The target is the light-independent protochlorophyllide reductase subunit B-like C-terminal domain-containing protein from Bacillales.

Target sequence: MKWQDESAQLLDELMKPLPVFVRPMAKKSIKSKVEQVAQQAGAEEVNKDHVVRGYIMAAPDKSRAVTALEANQIDLSPYADLLK

Starting antibody Fv, numbered sequentially along each chain: VH: EVKLEESGGGLVQPGGSMKLSCVASRFISRIPLLNWVRQSPEKGLEWVAQILSYGENPATHYAESVKGRFTISRDDSKSSVYLQMNNLRAEDTGIYYCTGLDENNWGQGTLVTVSA VL: DIVMTQAAPSVPVTPGESVSISCRSSKSLEHEDGIHELYWFLQRPGQSPQLLIYRADIRASGVPDRFSGSGSGTAFTLRISRVEAEDVGVYYCMQWSEGNSTFGAGTKLELK

The two are predicted to dock like this:
Amino acid sequence: MKWQDESAQLLDELMKPLPVFVRPMAKKSIKSKVEQVAQQAGAEEVNKDHVVRGYIMAAPDKSRAVTALEANQIDLSPYADLLK
Amino acid sequence: EVKLEESGGGLVQPGGSMKLSCVASRFISRIPLLNWVRQSPEKGLEWVAQILSYGENPATHYAESVKGRFTISRDDSKSSVYLQMNNLRAEDTGIYYCTGLDENNWGQGTLVTVSA
Amino acid sequence: DIVMTQAAPSVPVTPGESVSISCRSSKSLEHEDGIHELYWFLQRPGQSPQLLIYRADIRASGVPDRFSGSGSGTAFTLRISRVEAEDVGVYYCMQWSEGNSTFGAGTKLELK
């Protein structure tokens, strides 16, 4: 599935809090969820909204996810239901 | 401030089996990469196994000395991680800790003694 | 596996002195962006290990600033300035570069 450049960049930035050797495994799992979100939305390519939604859904801890998203200047107000 | 508590240790004969549990005081998912580390006077600290919590099929890794004998698993609904230990040997004797390593979360440990 | 070597099994110290504890790896620990996944732990008598330093030079939360880490590649140092009695224990370095983490044998800090 095709990804916008800024979406791929955001996913890479979200991995930086993790130990380096873990990042590829975590990224693969998150990428899978992001693509599911995009497919269910009927999208032809992945945008940043899909990345944020998939990341929140795949992340094991919502508070860590919030910290990482805020460090990347993401407005969390559209995602309140997912962060509950 | 996720606190971890190990249990399930005890005395076991060589060749026997034992299952260790690690229970978190809060959501264990806040420690996405959880490890078992053991300690003995002869070998000091020795990493045993790890499990990553991202995704539905979490990645696992094992020390060469325990591959094929030990299985790490997790059940987030019970806030728990487990270590199934089979075909135990005397060199498996030690205090077993569960820990995030990079999260500074260590339990108090549970003693496993493998002795005839 | 990457072998971690702490050449000194113990280091005697007088309170108020500064000391350094060395750790070497059998392989470079440098990853992309210059990060070294090299960790220092202290285990005080009768206690579980506690994290002091991660990524070679970053202090864990709550660790006093008299503890500092340095080094790169294959050679790393933990420095303890103005040693206090509570610093007694065993110091371990650990690498976590390739999934399989490995620990040094430990260096015991003892009061003279």

All structures here, and all verdicts on whether binding rises, falls or holds, are computed rather than measured.

## Trial 1: heavy S53K

Heavy Ser53, in CDR-H2, rests against target Pro60. Does S53K leave binding better or worse than in the template, the best design so far?

Prediction: Neither; binding looks about equal. Lysine only grazes Pro60. Heavy Ser29 and Pro32 lose their target contacts while heavy His61 reaches target Phe21, so the changes may offset each other. The template stays.

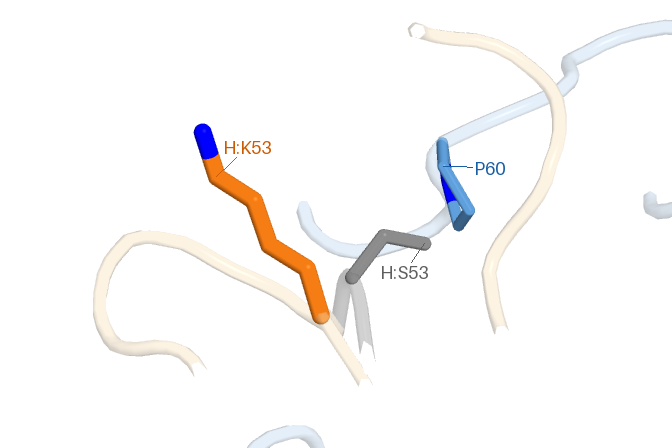
Heavy S53K beside target Pro60, with old side chains gray, new ones orange and target residues blue. The close-ups each come from a single predicted structure, whose polar contacts are dashed; a bond that most other predictions lack is treated as absent in the text.

## Trial 2: light G99S

Light Gly99, in CDR-L3, brushes target Phe21. Is the G99S variant a stronger binder than the template?

Prediction: No, equivalent. Serine meets Phe21 and heavy Gly55 hydrogen-bonds to target Ser29, but heavy Tyr54 leaves target Ala59. A small polar group probably offers an aromatic ring little. Glycine stays.

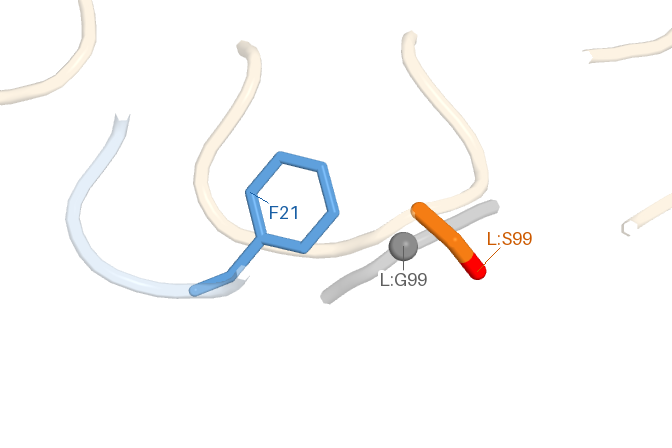
Light G99S beside target Phe21.

## Trial 3: light E37M

Light Glu37, in CDR-L1, contacts target Pro19 and hydrogen-bonds to the backbone of target Val20. Would the antibody bind better or worse after E37M?

Prediction: Worse. The variant cannot be placed reliably on the target. Methionine lacks the carboxylate that presumably accepts the backbone hydrogen bond, and it is rejected.

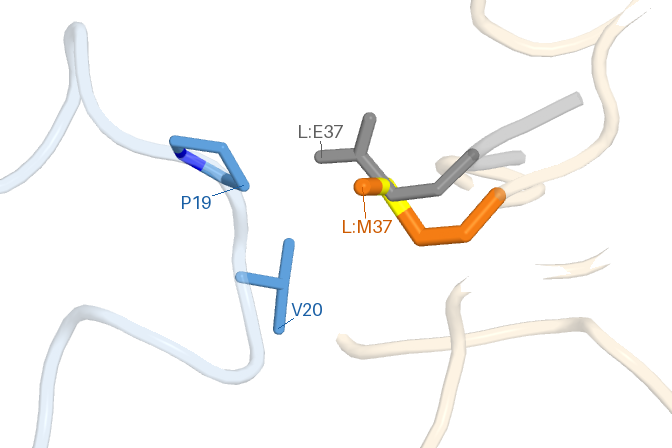
Light E37M with target Pro19 and Val20.

## Trial 4: light H31S

Light His31, also in CDR-L1, lies against target Val20. Might the H31S variant bind more poorly?

Prediction: Yes, poorer binding is expected. No dependable binding arrangement emerges. Serine may be too short to cover the valine as the ring does, so histidine stays.

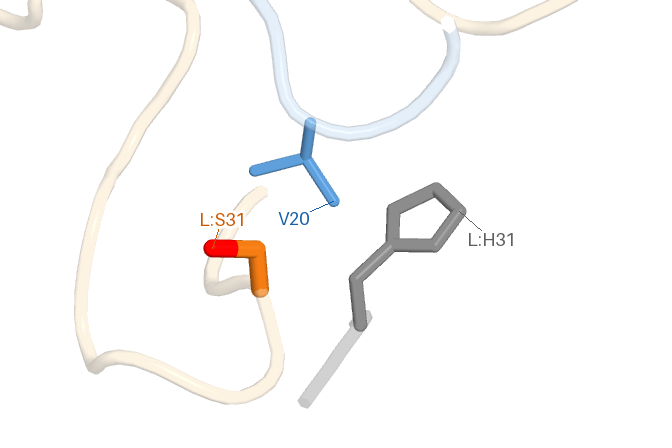
Light H31S beside target Val20.

## Trial 5: heavy P58E

Heavy Pro58, in CDR-H2, has no lasting contact with the target. Does P58E leave binding better or worse than the template's?

Prediction: Better. Glutamate only skims target Met25, but neighbouring heavy Asn57 now contacts Met25 and hydrogen-bonds to target Ser29. Heavy Ser29, Pro32 and Leu33 lose some packing. Removing the rigid proline may let CDR-H2 settle against the target helix. This variant becomes the template.

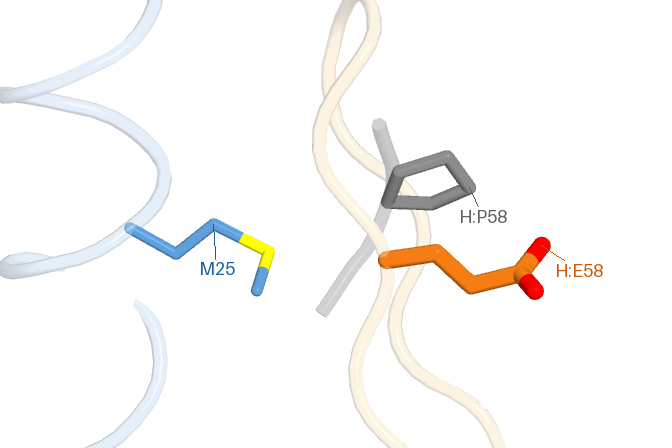
Heavy P58E near target Met25.

## Trial 6: heavy R30S

In this template, heavy Arg30 of CDR-H1 only brushes target Pro60 and Asp61. Is the R30S variant a stronger binder?

Prediction: No, equivalent. Serine is just as loosely engaged. Arginine's salt bridge to Asp61 in the starting design is already absent, so there is probably little to lose. The template stays.

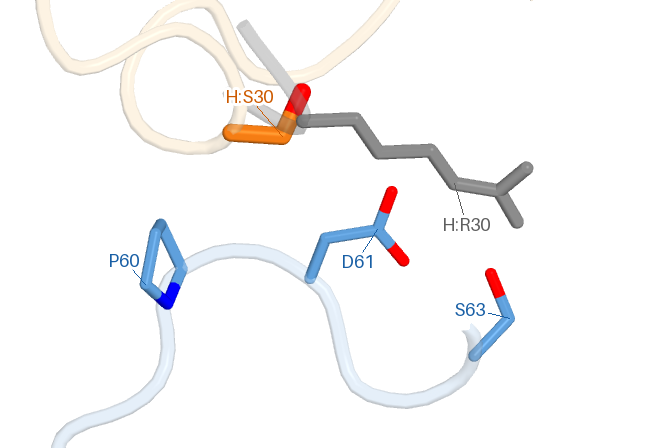
Heavy R30S with target Pro60, Asp61 and Ser63.

## Trial 7: heavy Y54R

Heavy Tyr54, in CDR-H2, nestles among target Met25, Ala26, Ser29, Ile30, Ala59 and Pro60, and its backbone hydrogen-bonds to that serine. Would the antibody bind better or worse after Y54R?

Prediction: Much worse. The complex has no trustworthy structure. A flexible, charged side chain probably suits this largely nonpolar patch badly, and tyrosine stays.

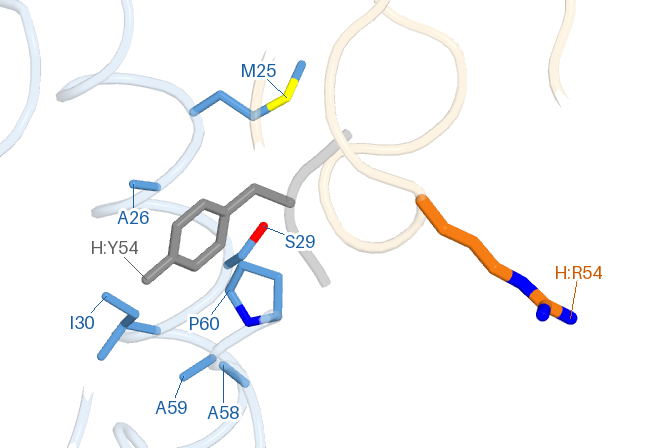
Heavy Y54R, laid onto the template's pose, with target Met25, Ala26, Ser29, Ile30, Ala59 and Pro60.

## Trial 8: light R55T

Light Arg55, in CDR-L2, hydrogen-bonds to the backbone of target Lys16 and Leu18, while sitting near the like charge of target Arg23. Might R55T weaken binding?

Prediction: Yes, far poorer binding is expected. The variant finds no convincing position. Threonine is probably too short to reach those backbone carbonyls, a loss that seems to outweigh any relief from repulsion. Arginine stays.

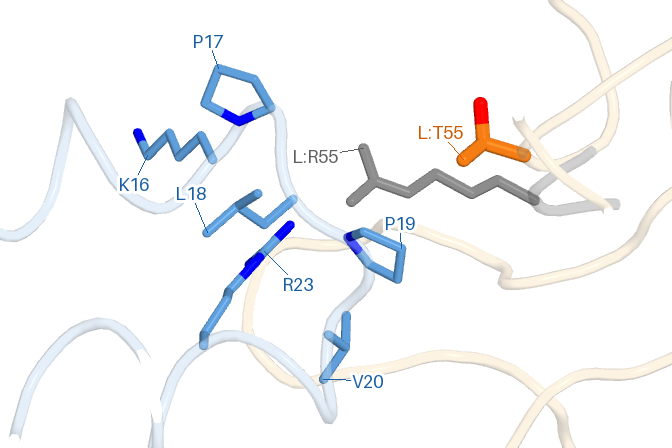
Light R55T with target Lys16, Leu18 and Arg23.

## Trial 9: light I35E

Light Ile35, in CDR-L1, touches target Val20. Does I35E leave binding better or worse than the template's?

Prediction: Neither; binding looks about equal. Glutamate keeps the Val20 contact and forms a salt bridge with target Arg23, while light Arg55 adds a hydrogen bond to the backbone of target Pro17. The cost of stripping water from the charges may cancel the gain. The template stays.

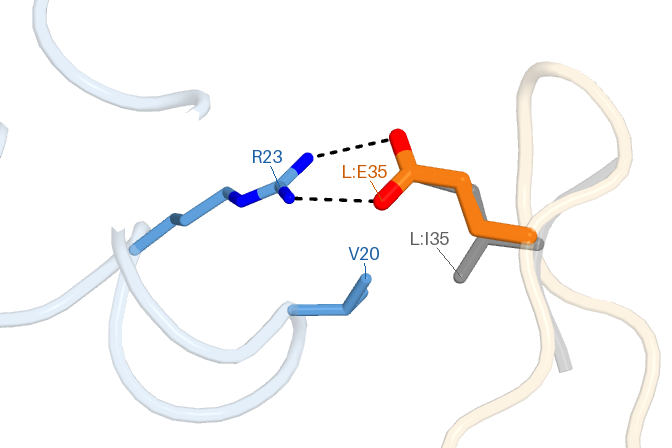
Light I35E with target Val20 and Arg23.

## Trial 10: heavy Y54F

Heavy Tyr54 spans target Met25, Ala26, Ser29, Ile30, Ala59 and Pro60. Is the Y54F variant, which lacks only the hydroxyl, a stronger binder?

Prediction: No, weaker. Phenylalanine keeps Ala26, Ile30 and Pro60 but loses the rest, including its backbone hydrogen bond to target Ser29. The hydroxyl may help seat the ring, so an aromatic group alone seems insufficient. Tyrosine stays.

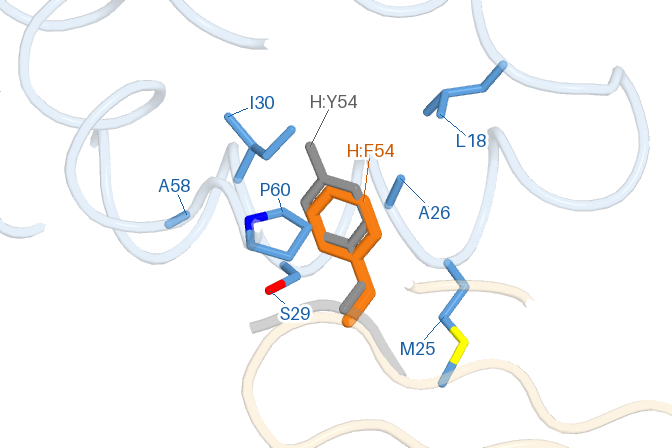
Heavy Y54F with target Met25, Ala26, Ser29, Ile30 and Pro60.

## Trial 11: light W96I

Light Trp96, in CDR-L3, leans on target Phe21. Would the antibody bind better or worse after W96I?

Prediction: Neither, it should be similar. Isoleucine still meets Phe21, although heavy Tyr54 and Asn57 lose their hydrogen bonds to target Ser29. A smaller nonpolar side chain appears adequate here. The template stays.

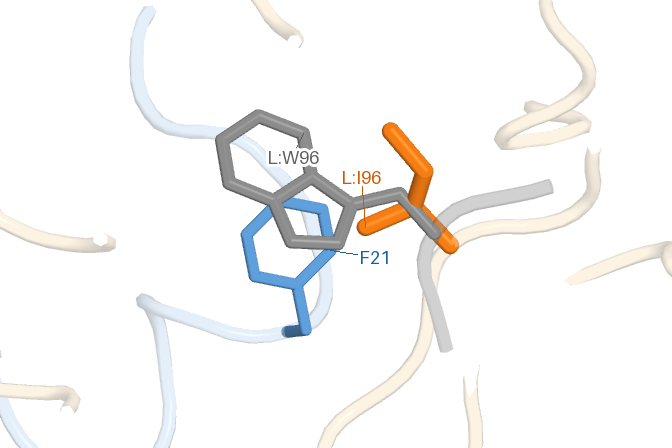
Light W96I beside target Phe21.

## Trial 12: heavy Y54A

Heavy Tyr54 bridges the target helix carrying Ala26 and the loop carrying Pro60. Might the Y54A variant bind more poorly?

Prediction: Yes, poorer binding is expected. Alanine reaches only target Met25, and heavy Asn57 loses its hydrogen bond to target Ser29. New contacts from heavy Leu33, heavy Gly55 and light Arg55 apparently cannot replace the ring. Alanine is rejected.

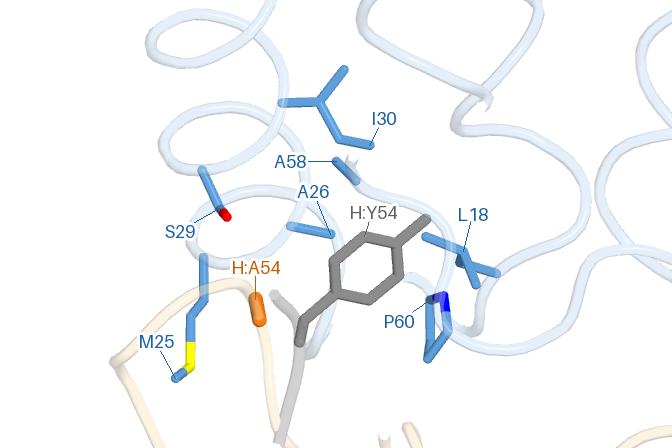
Heavy Y54A with target Met25, Ala26, Ser29, Ile30 and Pro60.

## Trial 13: light E37L

Light Glu37 lies against target Pro19 and Val20 and hydrogen-bonds to the valine's backbone. Does E37L leave binding better or worse than the template's?

Prediction: Much worse. No reliable complex emerges. Like methionine, leucine could match the nonpolar neighbours but cannot replace the carboxylate, which suggests the hydrogen bond matters most. Glutamate stays.

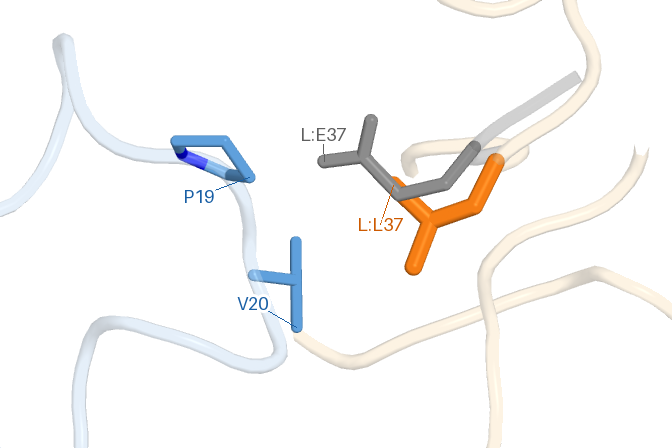
Light E37L, laid onto the template's pose, with target Pro19 and Val20.

## Trial 14: heavy P32I

Heavy Pro32, in CDR-H1, rests on target Pro60. Is the P32I variant a stronger binder?

Prediction: Yes, stronger. Isoleucine keeps the Pro60 contact, and adjacent heavy Leu33 regains target Val22. A branched hydrophobic side chain on a freer backbone may fit this nonpolar surface more closely. The substitution joins P58E in the template.

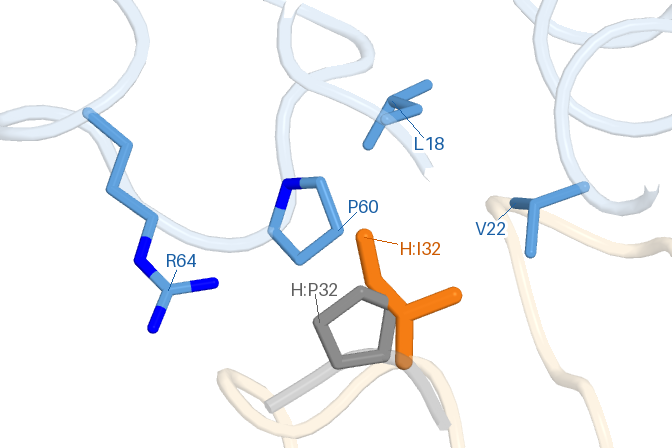
Heavy P32I with target Leu18, Val22, Pro60 and Arg64.

## Trial 15: heavy N57L

Heavy Asn57, in CDR-H2, contacts target Met25 and hydrogen-bonds to target Ser29. Would the antibody bind better or worse after N57L?

Prediction: Better. Leucine gives up the hydrogen bond but lies along target Met25, Lys28 and Ser29, and heavy Tyr54 picks up target Ala59. Covering methionine and perhaps lysine's hydrocarbon stem seems worth more than the polar link. The template takes up N57L.

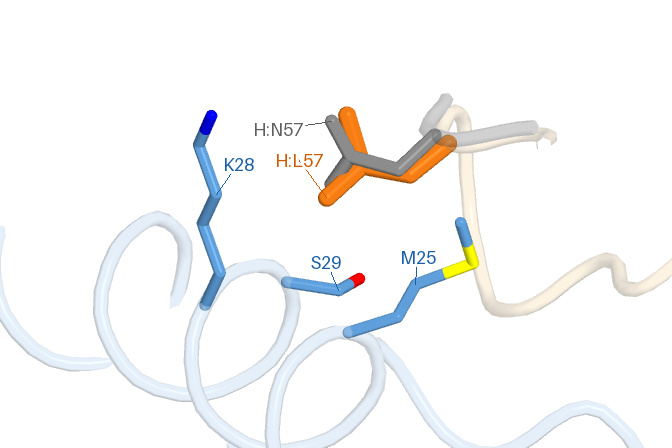
Heavy N57L with target Met25, Lys28 and Ser29.

## Trial 16: heavy G55M

Heavy Gly55, in CDR-H2, just skims target Ser29, Ala58 and Pro60. Might the G55M variant bind more poorly?

Prediction: Yes, far poorer binding is expected. Methionine presses against Ser29 and Ala58, but heavy Tyr54 loses target Ala59. The loop may need glycine's small size or backbone freedom to position the tyrosine. Glycine stays.

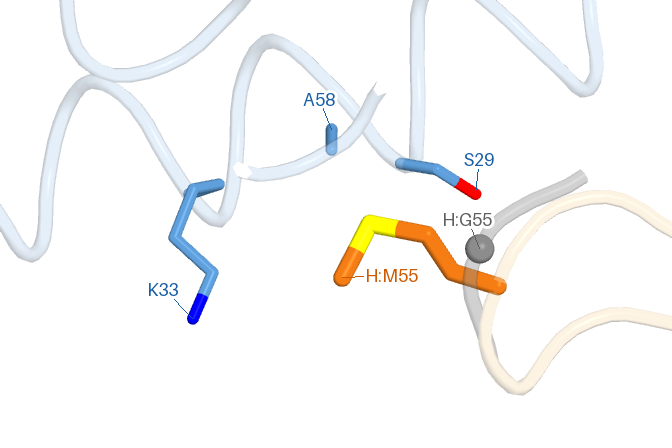
Heavy G55M with target Ser29, Lys33 and Ala58.

## Trial 17: heavy G55Y

Heavy Gly55 has only glancing contact with target Ser29, Ala58 and Pro60. Does G55Y leave binding better or worse than the template's?

Prediction: Worse. Tyrosine reaches target Lys33 and Ala58. Heavy Tyr54 gains a backbone hydrogen bond to target Ser29 but again loses Ala59. Since the larger tyrosine costs less than methionine, loop shape may matter more than bulk alone. Glycine stays.

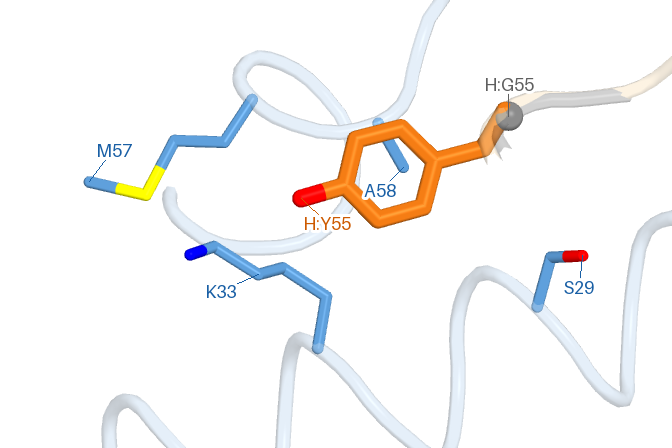
Heavy G55Y with target Ser29, Lys33 and Ala58.

## What the predictions favor

The best design carries heavy P32I, N57L and P58E. It is predicted to bind far better than the starting design, with moderate confidence in the modelled interface.

Final sequence: VH: EVKLEESGGGLVQPGGSMKLSCVASRFISRIILLNWVRQSPEKGLEWVAQILSYGELEATHYAESVKGRFTISRDDSKSSVYLQMNNLRAEDTGIYYCTGLDENNWGQGTLVTVSA VL: DIVMTQAAPSVPVTPGESVSISCRSSKSLEHEDGIHELYWFLQRPGQSPQLLIYRADIRASGVPDRFSGSGSGTAFTLRISRVEAEDVGVYYCMQWSEGNSTFGAGTKLELK

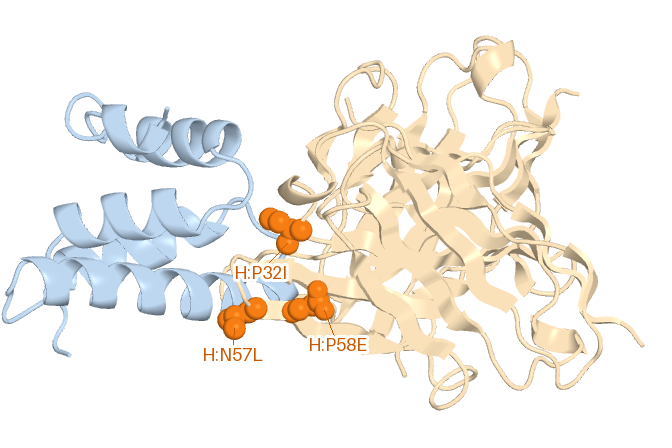
The final complex, with the target pale blue, the binder pale orange and side chains that differ from the start as orange spheres.

On the heavy chain, the predictions favor tyrosine at 54, set among target Ala26, Ile30 and Pro60, with glycine beside it at 55. They favor hydrophobic side chains at 32, against target Pro60, and at 57, along target Met25 and Lys28. Glutamate is preferred to proline at 58, probably for its effect on the loop.

On the light chain, they favor polar partners for the target's backbone: Glu37 for target Val20, and Arg55 for target Lys16 and Leu18. Light His31 is preferred to serine against Val20, while target Phe21 accepts either tryptophan or isoleucine at light 96.

The changes to avoid are nonpolar replacements of light Glu37, short side chains at light 31 or 55, bulk at heavy 55, and arginine, phenylalanine or alanine at heavy 54. Extra contacts, even a salt bridge to target Arg23, do not by themselves raise predicted binding.